Interviewer: Which surface of the target does this binder cover?

Designer: A mostly helical patch on a transglycosylase SLT domain-containing protein from Magnoliopsida, where exposed hydrophobic side chains lie among charged and polar ones. All structures and binding effects here are computed estimates, untested by experiment.

Interviewer: The target sequence is: MQAVADIIVSRHFASKGIRPALLSALAEMSSMRFLDGIGPGSGIMGIPYQTALWLNKDIGFKAYKVKAMEDLSNPFLSMYFGTAYVSWLSQYEGRERTDEFVVQAYLRGPDNVNIQETGPLWVKFQRIVPSYEDLKKMNEGNCTIL

The starting 74-residue minibinder is: STAARVRRILGNAAVLFPQAAEHIKREYDRRLGRVFRRAGRMSGDELVNAVYDVVEEVLIKMFNEQRERRRRNQ

This is the structural model for those sequences.
């Protein structure tokens, strides 16, 4: 997961400041997504097919193409379009958005972000994401204090 | 630095390759070999992009072949 995120971000989104750990945390949270109200996503990032198609055809994220739902079972395509959606949400309605908004909007849709329904998703993300940022710093089980 | 960028790309690829079929591994080694034989005539950015091309194309092929095997087995 994180290796795919690092490759995609570093090549296709280098200037965007998107952390691979954020994408890994979203992938983990998306595996629980059936409880959170967005329709079924495809692949490791859980991005819905119609969202990926729209990003590809209408918004212009074209490093890869999406022709059918099963294309998103490829981890690189799922990650590419998941990251593209994060990038698009970070400028939603022409405004630079915080990670707090972006995480909630990714999981529930940008029009459904509100403190009572989607705020708990942000709290959960904040608990998950440090483990992905800390994994690279721990080479052994007990030798590194980070 | 260019060397650090290349090492990072290859390190990430190495995490993903243990499951690769032998023809995928041979294609990867062959294509990387060609890139590194030409590296002295490339800028740093050109080298990094050439390494990315090999890694992404080979890994995409690997995962697509795995998907096709699962489809055939159903």
């Amino acid at each position: 997961m994180q290796a795919v995120a690092d490759i995609i971000v570093s090549r296709h989104f280098a200037s965007k400041g998107i952390r691979p750990a954020l994408l890994s945390a979203l992938a983990e949270m998306s595996s629980m997504r059936f409880l959170d109200g967005i329709g079924p996503g495809s692949g490791i990032m859980g991005i819905p097919y119609q969202t990926a198609l729209w990003l590809n055809k209408d918004i212009g994220f074209k490093a890869y193409k999406v022709k059918a739902m099963e294309d998103l079972s490829n981890p690189f395509l799922s990650m590419y379009f998941g990251t593209a959606y994060v990038s698009w949400l970070s400028q939603y309605e022409g405004r630079e958005r915080t990670d707090e908004f972006v995480v909630q909007a990714y999981l529930r849709g940008p029009d459904n972000v509100n403190i009572q329904e989607t705020g708990p998703l942000w709290v959960k993300f904040q608990r998950i994401v440090p483990s992905y940022e800390d994994l690279k710093k721990m080479n052994e089980g007990n030798c590194t204090i980070l | 630095s260019t060397a650090a960028r290349v090492r990072r790309i290859l390190g990430n690829a190495a995490v993903l390759f243990p499951q690769a079929a032998e023809h995928i591994k041979r294609e990867y080694d062959r294509r990387l070999g060609r890139v590194f034989r030409r590296a002295g005539r490339m800028s740093g950015d050109e080298l990094v992009n050439a390494v990315y091309d090999v890694v992404e194309e080979v890994l995409i092929k690997m995962f697509n072949e795995q998907r096709e095997r699962r489809r055939r087995n159903q």

How do they meet?

Designer: Binder helix 1 lies against target A3, V4, D6 and I7. Helix 3 runs from target S10 and R11 across to N74, P75 and F76. Mutations always refer to the binder, and each variant is compared with the parent, the best design so far.

Interviewer: What's the binding verdict on A13M/L16F?

Designer: In helix 1, A13 grazes target I7, while L16 rests against target A3, V4 and F76. The prediction is indifferent, so the parent stays. The binder shifts: F16 keeps only target A3, and M13 has no stable partner. Bonds to target D6 disappear, but new contacts with target R11 and I44 may compensate.

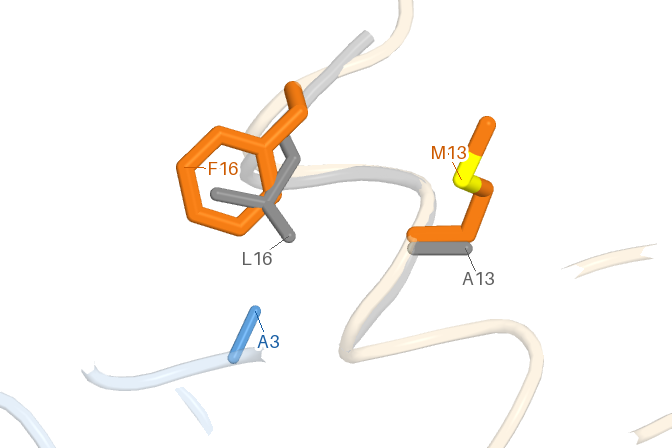
A13M/L16F near target A3, with old side chains gray, new ones orange and target residues blue. Here and below, any dashes link polar atoms that lie close in one sampled model; the discussion ignores those that don't recur across predictions.

Interviewer: How does N12S/L59F/K61E affect affinity?

Designer: N12 touches target A3, D6 and I7, hydrogen-bonding to D6. In helix 3, L59 meets target F76, and K61 has no lasting contact. Predicted affinity decreases. The variant cannot be placed reliably, and no single mutation can be blamed.

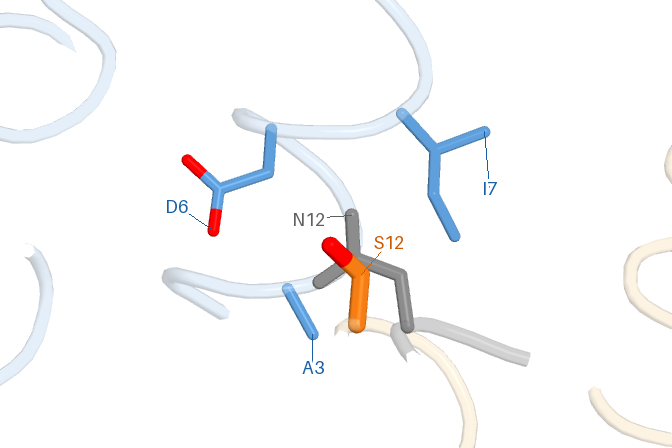
N12S beside target A3, D6 and I7.

Interviewer: What is the net effect of Y52S?

Designer: Y52, in helix 3, lies against target I7, S10 and R11 and hydrogen-bonds to S10. A large net loss in binding is predicted, with no dependable bound arrangement. Serine keeps a hydroxyl but probably lacks the reach and packing surface of the ring.

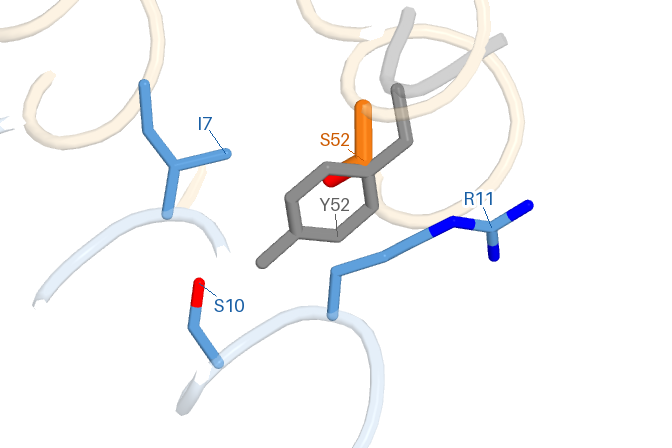
Y52S with target I7, S10 and R11.

Interviewer: Does R8Q/Y52V improve binding, or is it a liability?

Designer: It replaces the same tyrosine along with R8, which forms a salt bridge from helix 1 to target D6 and sits near the like-charged target K136. It's a major predicted liability, and the binder's placement is uncertain. A short hydrophobic side chain may be no substitute for tyrosine either, though R8Q could contribute.

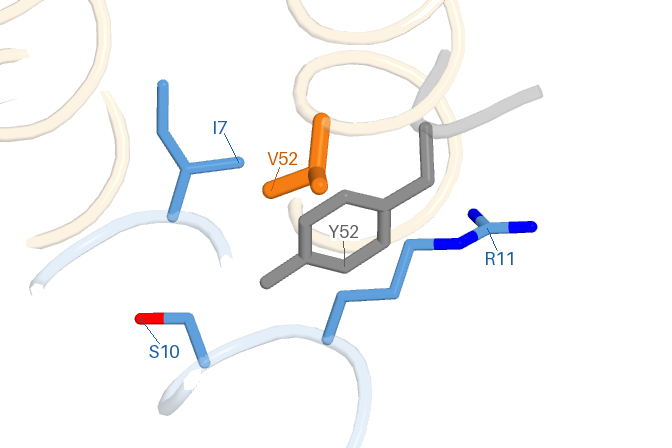
Y52V with target I7, S10 and R11.

Interviewer: Briefly: Y52K/E56K/I60T and binding?

Designer: Besides Y52, this changes two helix 3 residues. E56 touches target I7, pairs with R11 and hydrogen-bonds to H12 and Y64. I60 contacts target Y64 and F76, with a backbone hydrogen bond to N74. The combination impairs predicted binding and leaves no trustworthy structure. Two lysines near target R11 might repel it, but lost packing is also plausible.

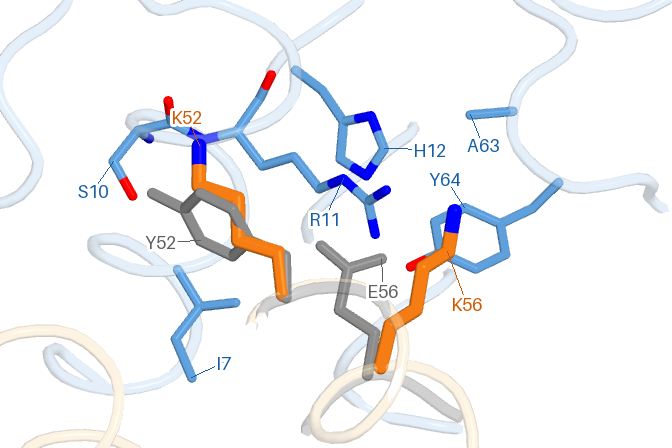
Y52K and E56K among target I7, S10, R11, H12 and Y64.

Interviewer: Would ordering R34E give me a better binder?

Designer: R34 sits in helix 2, without a steady target contact. Yes, a far better one is predicted, and it becomes the parent. E34 has no steady partner either, so contacts don't explain the gain. Glutamate might ease repulsion within this arginine-rich stretch of the binder.

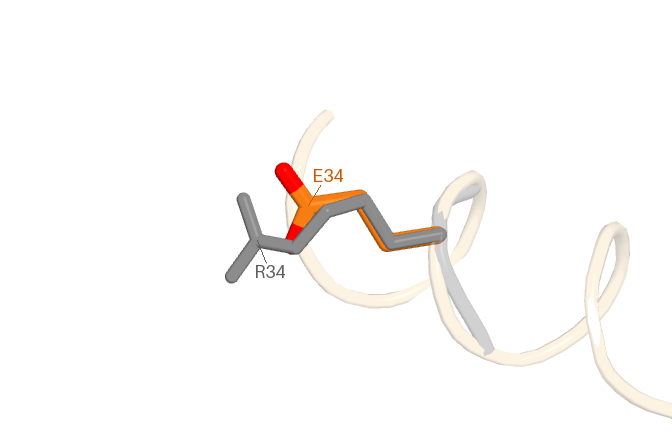
R34E, with no target residue close enough to show.

Interviewer: What's the verdict on A21P/E22P/K25R?

Designer: A21 is in a loop, and E22 and K25 are in helix 2 just beyond it; none engages the target. Favorable: stronger predicted binding, so all three carry forward. The replacements also stay off the interface. Proline restricts the backbone and could steady the start of the helix, although the individual contributions are unresolved.

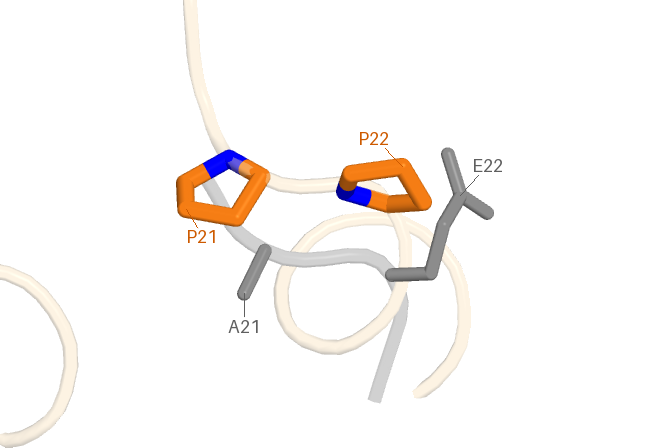
A21P and E22P, with no target residue in range.

Interviewer: Evaluate the effect of N49D/R67T on affinity.

Designer: Both are in helix 3. In this parent, N49 hydrogen-bonds to target R11, and R67 to target S73 and the backbone of E70. There is no discernible effect on computed affinity, so neither is kept. D49 makes a salt bridge with target R11, while T67 retains only the bond to target S73. The changes may cancel, or both may matter little.

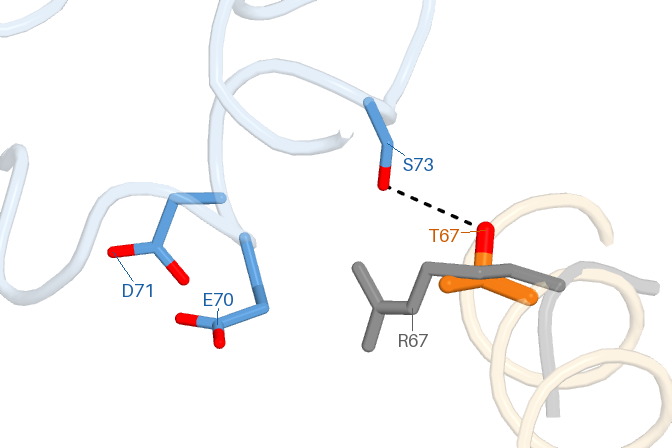
R67T near target E70, D71 and S73.

Interviewer: What does D53K do to binding overall?

Designer: D53, in helix 3, forms a salt bridge with target R11. The modelled result is a large net loss, with no convincing docked position. Reversing the charge probably turns attraction into repulsion, which suggests that this arginine needs an acidic partner here.

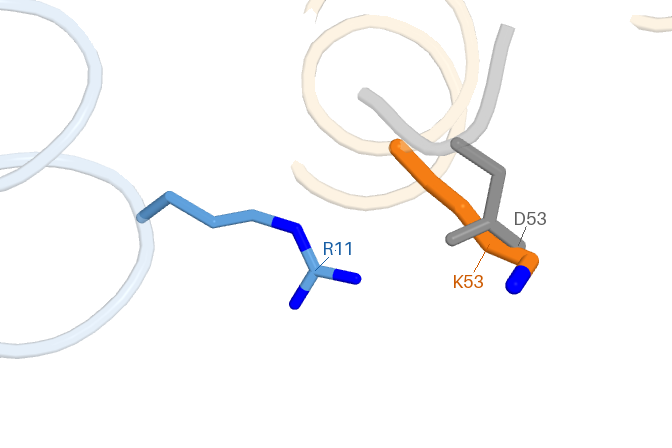
D53K beside target R11.

Interviewer: Is P21A/R25K/E34R an improvement or a liability?

Designer: These residues have no stable target contacts, and reverting them leaves only E22P from the earlier changes. Neither: it's predicted to be neutral, and the parent stays. The restored residues gain no contacts. P22 may therefore be enough to hold the advantage, and E34, despite its earlier large effect, appears dispensable in this background.

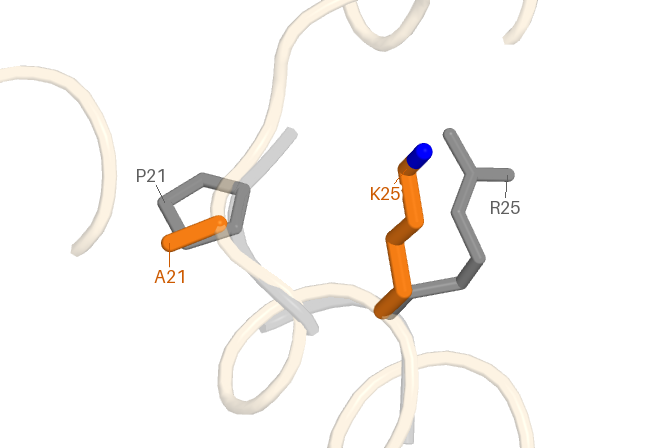
P21A and R25K, with no target residue near enough to draw.

Interviewer: In brief, I60A and binding?

Designer: I60 nestles against target Y64, N74 and F76, with a backbone hydrogen bond to N74. The mutation impairs modelled binding. A60 reaches only target F76, and the binder shifts, losing bonds to target D6 while gaining contacts such as binder V15 with target N139. Alanine likely leaves too little bulk to seat helix 3 as before.

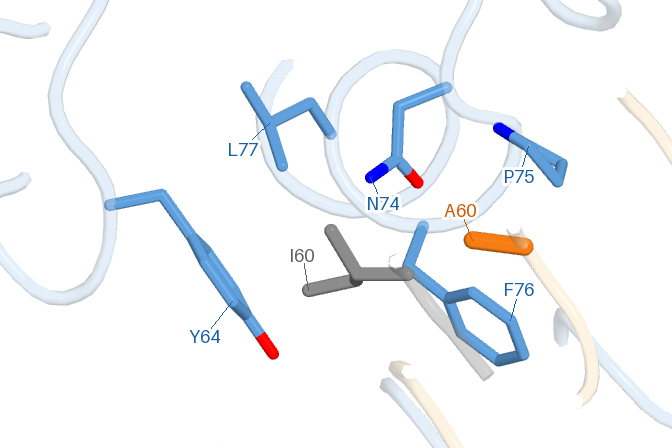
I60A amid target Y64, N74, P75, F76 and L77.

Interviewer: Would N12S/L59F give me a better binder than I have now?

Designer: N12 still touches target A3 and I7 and hydrogen-bonds to D6, and L59 leans on target F76. Yes, a better binder is expected, and this is the new parent. S12 touches only target I7, and F59 meets target F76. Binder R8 loses both its bridge to target D6 and its proximity to target K136.

Aromatic packing may outweigh the lost polar bonds, but neither mutation is isolated. The same pair fared worse alongside K61E, which casts suspicion on that mutation, although the parent also differed.

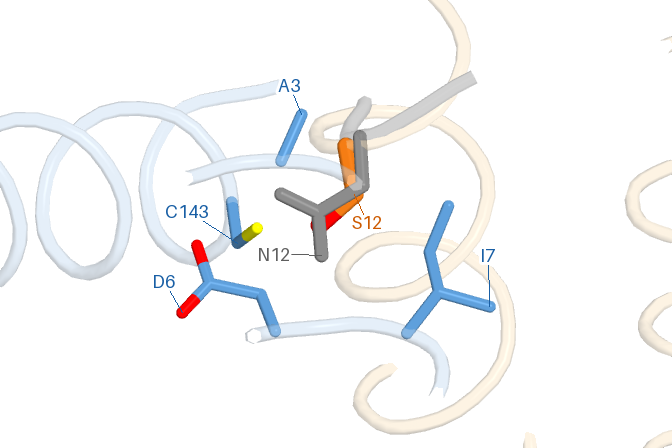
N12S with target A3, D6, I7 and C143.

Interviewer: And the binding verdict on Y52Q/N64H?

Designer: Y52 covers target I7, S10 and R11, while N64, further along helix 3, hydrogen-bonds to target N74. Unfavorable: much weaker predicted binding, with no reliable geometry. Glutamine can hydrogen-bond but has no ring, so this fits the other losses at binder position 52, though N64H may share the responsibility.

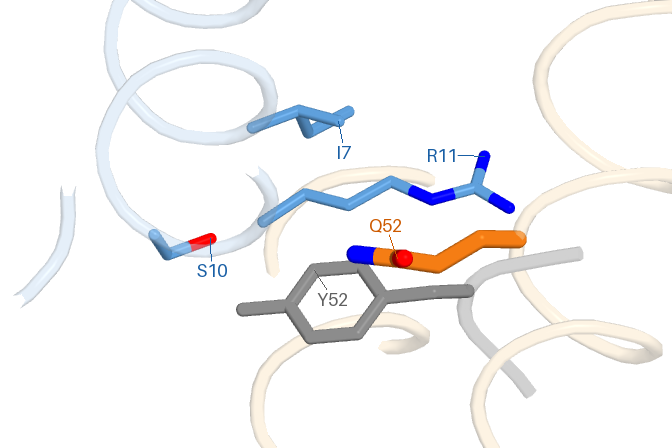
Y52Q beside target I7, S10 and R11.

Interviewer: What happens to affinity with G11W/D53Q/R67T?

Designer: G11, in helix 1, brushes target C143 and L146. D53 pairs with target R11, and R67 now only skims target E70 and S73. Computed affinity decreases sharply, and the new contacts cannot be assigned. Since R67T was tolerated alongside N49D, the likelier causes are the lost negative charge or crowding by tryptophan.

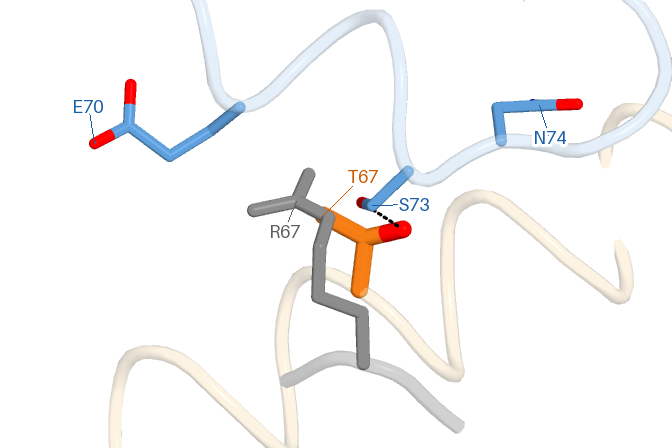
R67T near target E70, S73 and N74.

Interviewer: What is the net effect of G11F/A13F/I60G?

Designer: G11 lightly touches target C143 and L146, as A13 does target I7, while I60 sits against target Y64 and F76. A large net loss is predicted, without a well-defined complex. Glycine removes the side chain at binder position 60 and tends to destabilize helices; the added rings might also crowd helix 1.

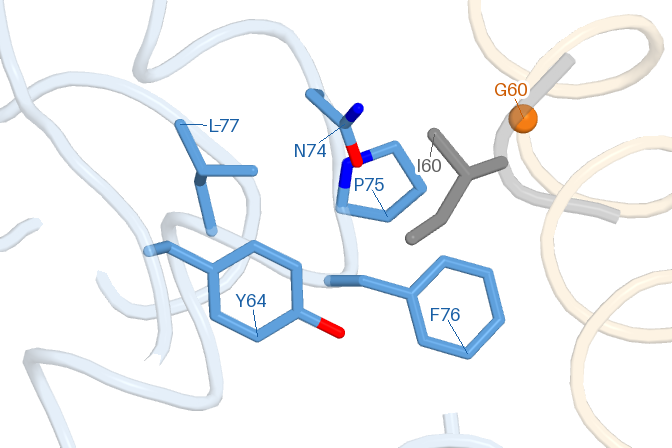
I60G among target Y64, N74, P75, F76 and L77.

Interviewer: Does S12R/G33A/I60F help or hurt binding?

Designer: S12 touches target I7, G33 in helix 2 has no regular partner, and I60 contacts target Y64 and F76. Neither: the prediction is neutral, so the parent remains. R12 reaches target D6 and I7, and A33 stays uninvolved. F60 lies against target Y64, N74 and L77 and keeps the backbone bond, but both it and binder L16 lose target F76. Position 60 seems to accept a larger hydrophobic residue by trading contacts.

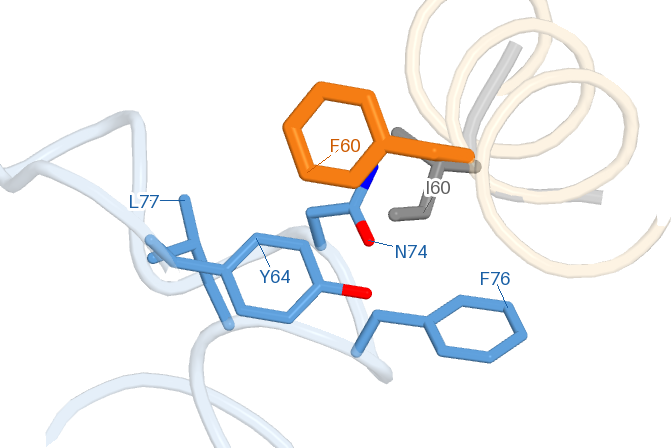
I60F with target Y64, N74, F76 and L77.

Interviewer: Briefly: S12Y and binding?

Designer: S12 contacts only target I7. No real effect is predicted, and serine stays. Y12 touches target D6 as well, just as arginine did, suggesting a tolerant position where extra contact adds little.

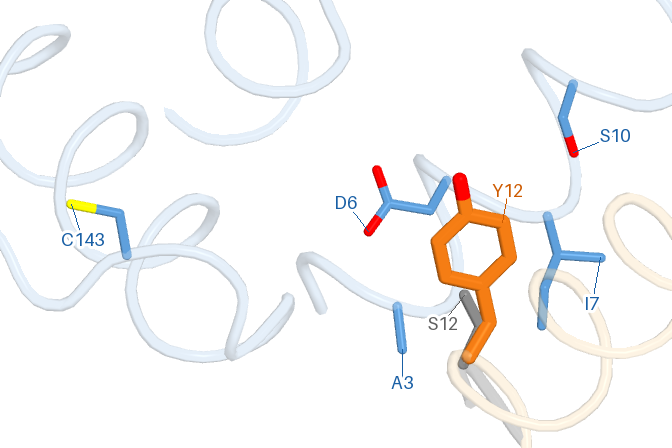
S12Y near target A3, D6, I7, S10 and C143.

Interviewer: Which design comes out best overall?

Designer: The one carrying N12S/A21P/E22P/K25R/R34E/L59F. It is predicted to bind far better than the starting design, with a confidently modelled interface. Its sequence is: STAARVRRILGSAAVLFPQAPPHIRREYDRRLGEVFRRAGRMSGDELVNAVYDVVEEVFIKMFNEQRERRRRNQ

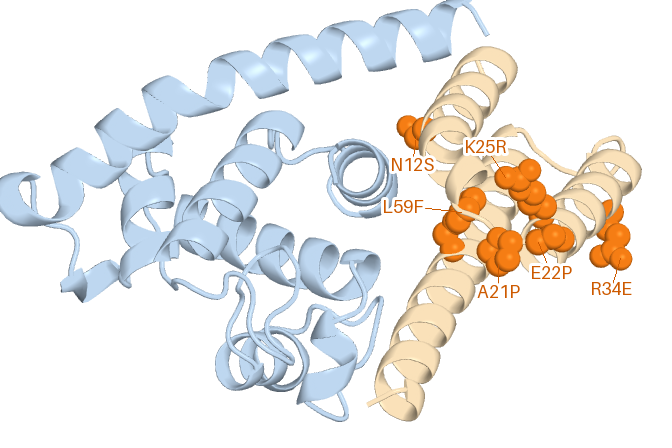
The final complex, with the target pale blue, the binder pale orange and side chains that differ from the start as orange spheres.

Interviewer: So what does this target want from a binder?

Designer: The predictions favor an interface carried by binder helix 3. The clearest evidence, from single mutations, supports tyrosine at 52 against target I7, S10 and R11, an acidic residue at 53 facing target R11, and a substantial hydrophobic side chain at 60 beside target Y64 and F76.

Other contacts are present in the best model but not separately established. Binder E56 links target R11, H12 and Y64; binder F59 and F63 gather around target F76; and binder N64 hydrogen-bonds to target N74. On helix 1, V15 and L16 cover target A3, while position 12 accepts varied side chains and polar bonds to target D6 appear optional. Changes in and just before helix 2 can also improve predicted binding, perhaps by stabilizing the binder's fold.

The predictions argue against placing positive charge opposite target R11, giving up the ring at binder position 52, or shrinking the side chain at binder position 60.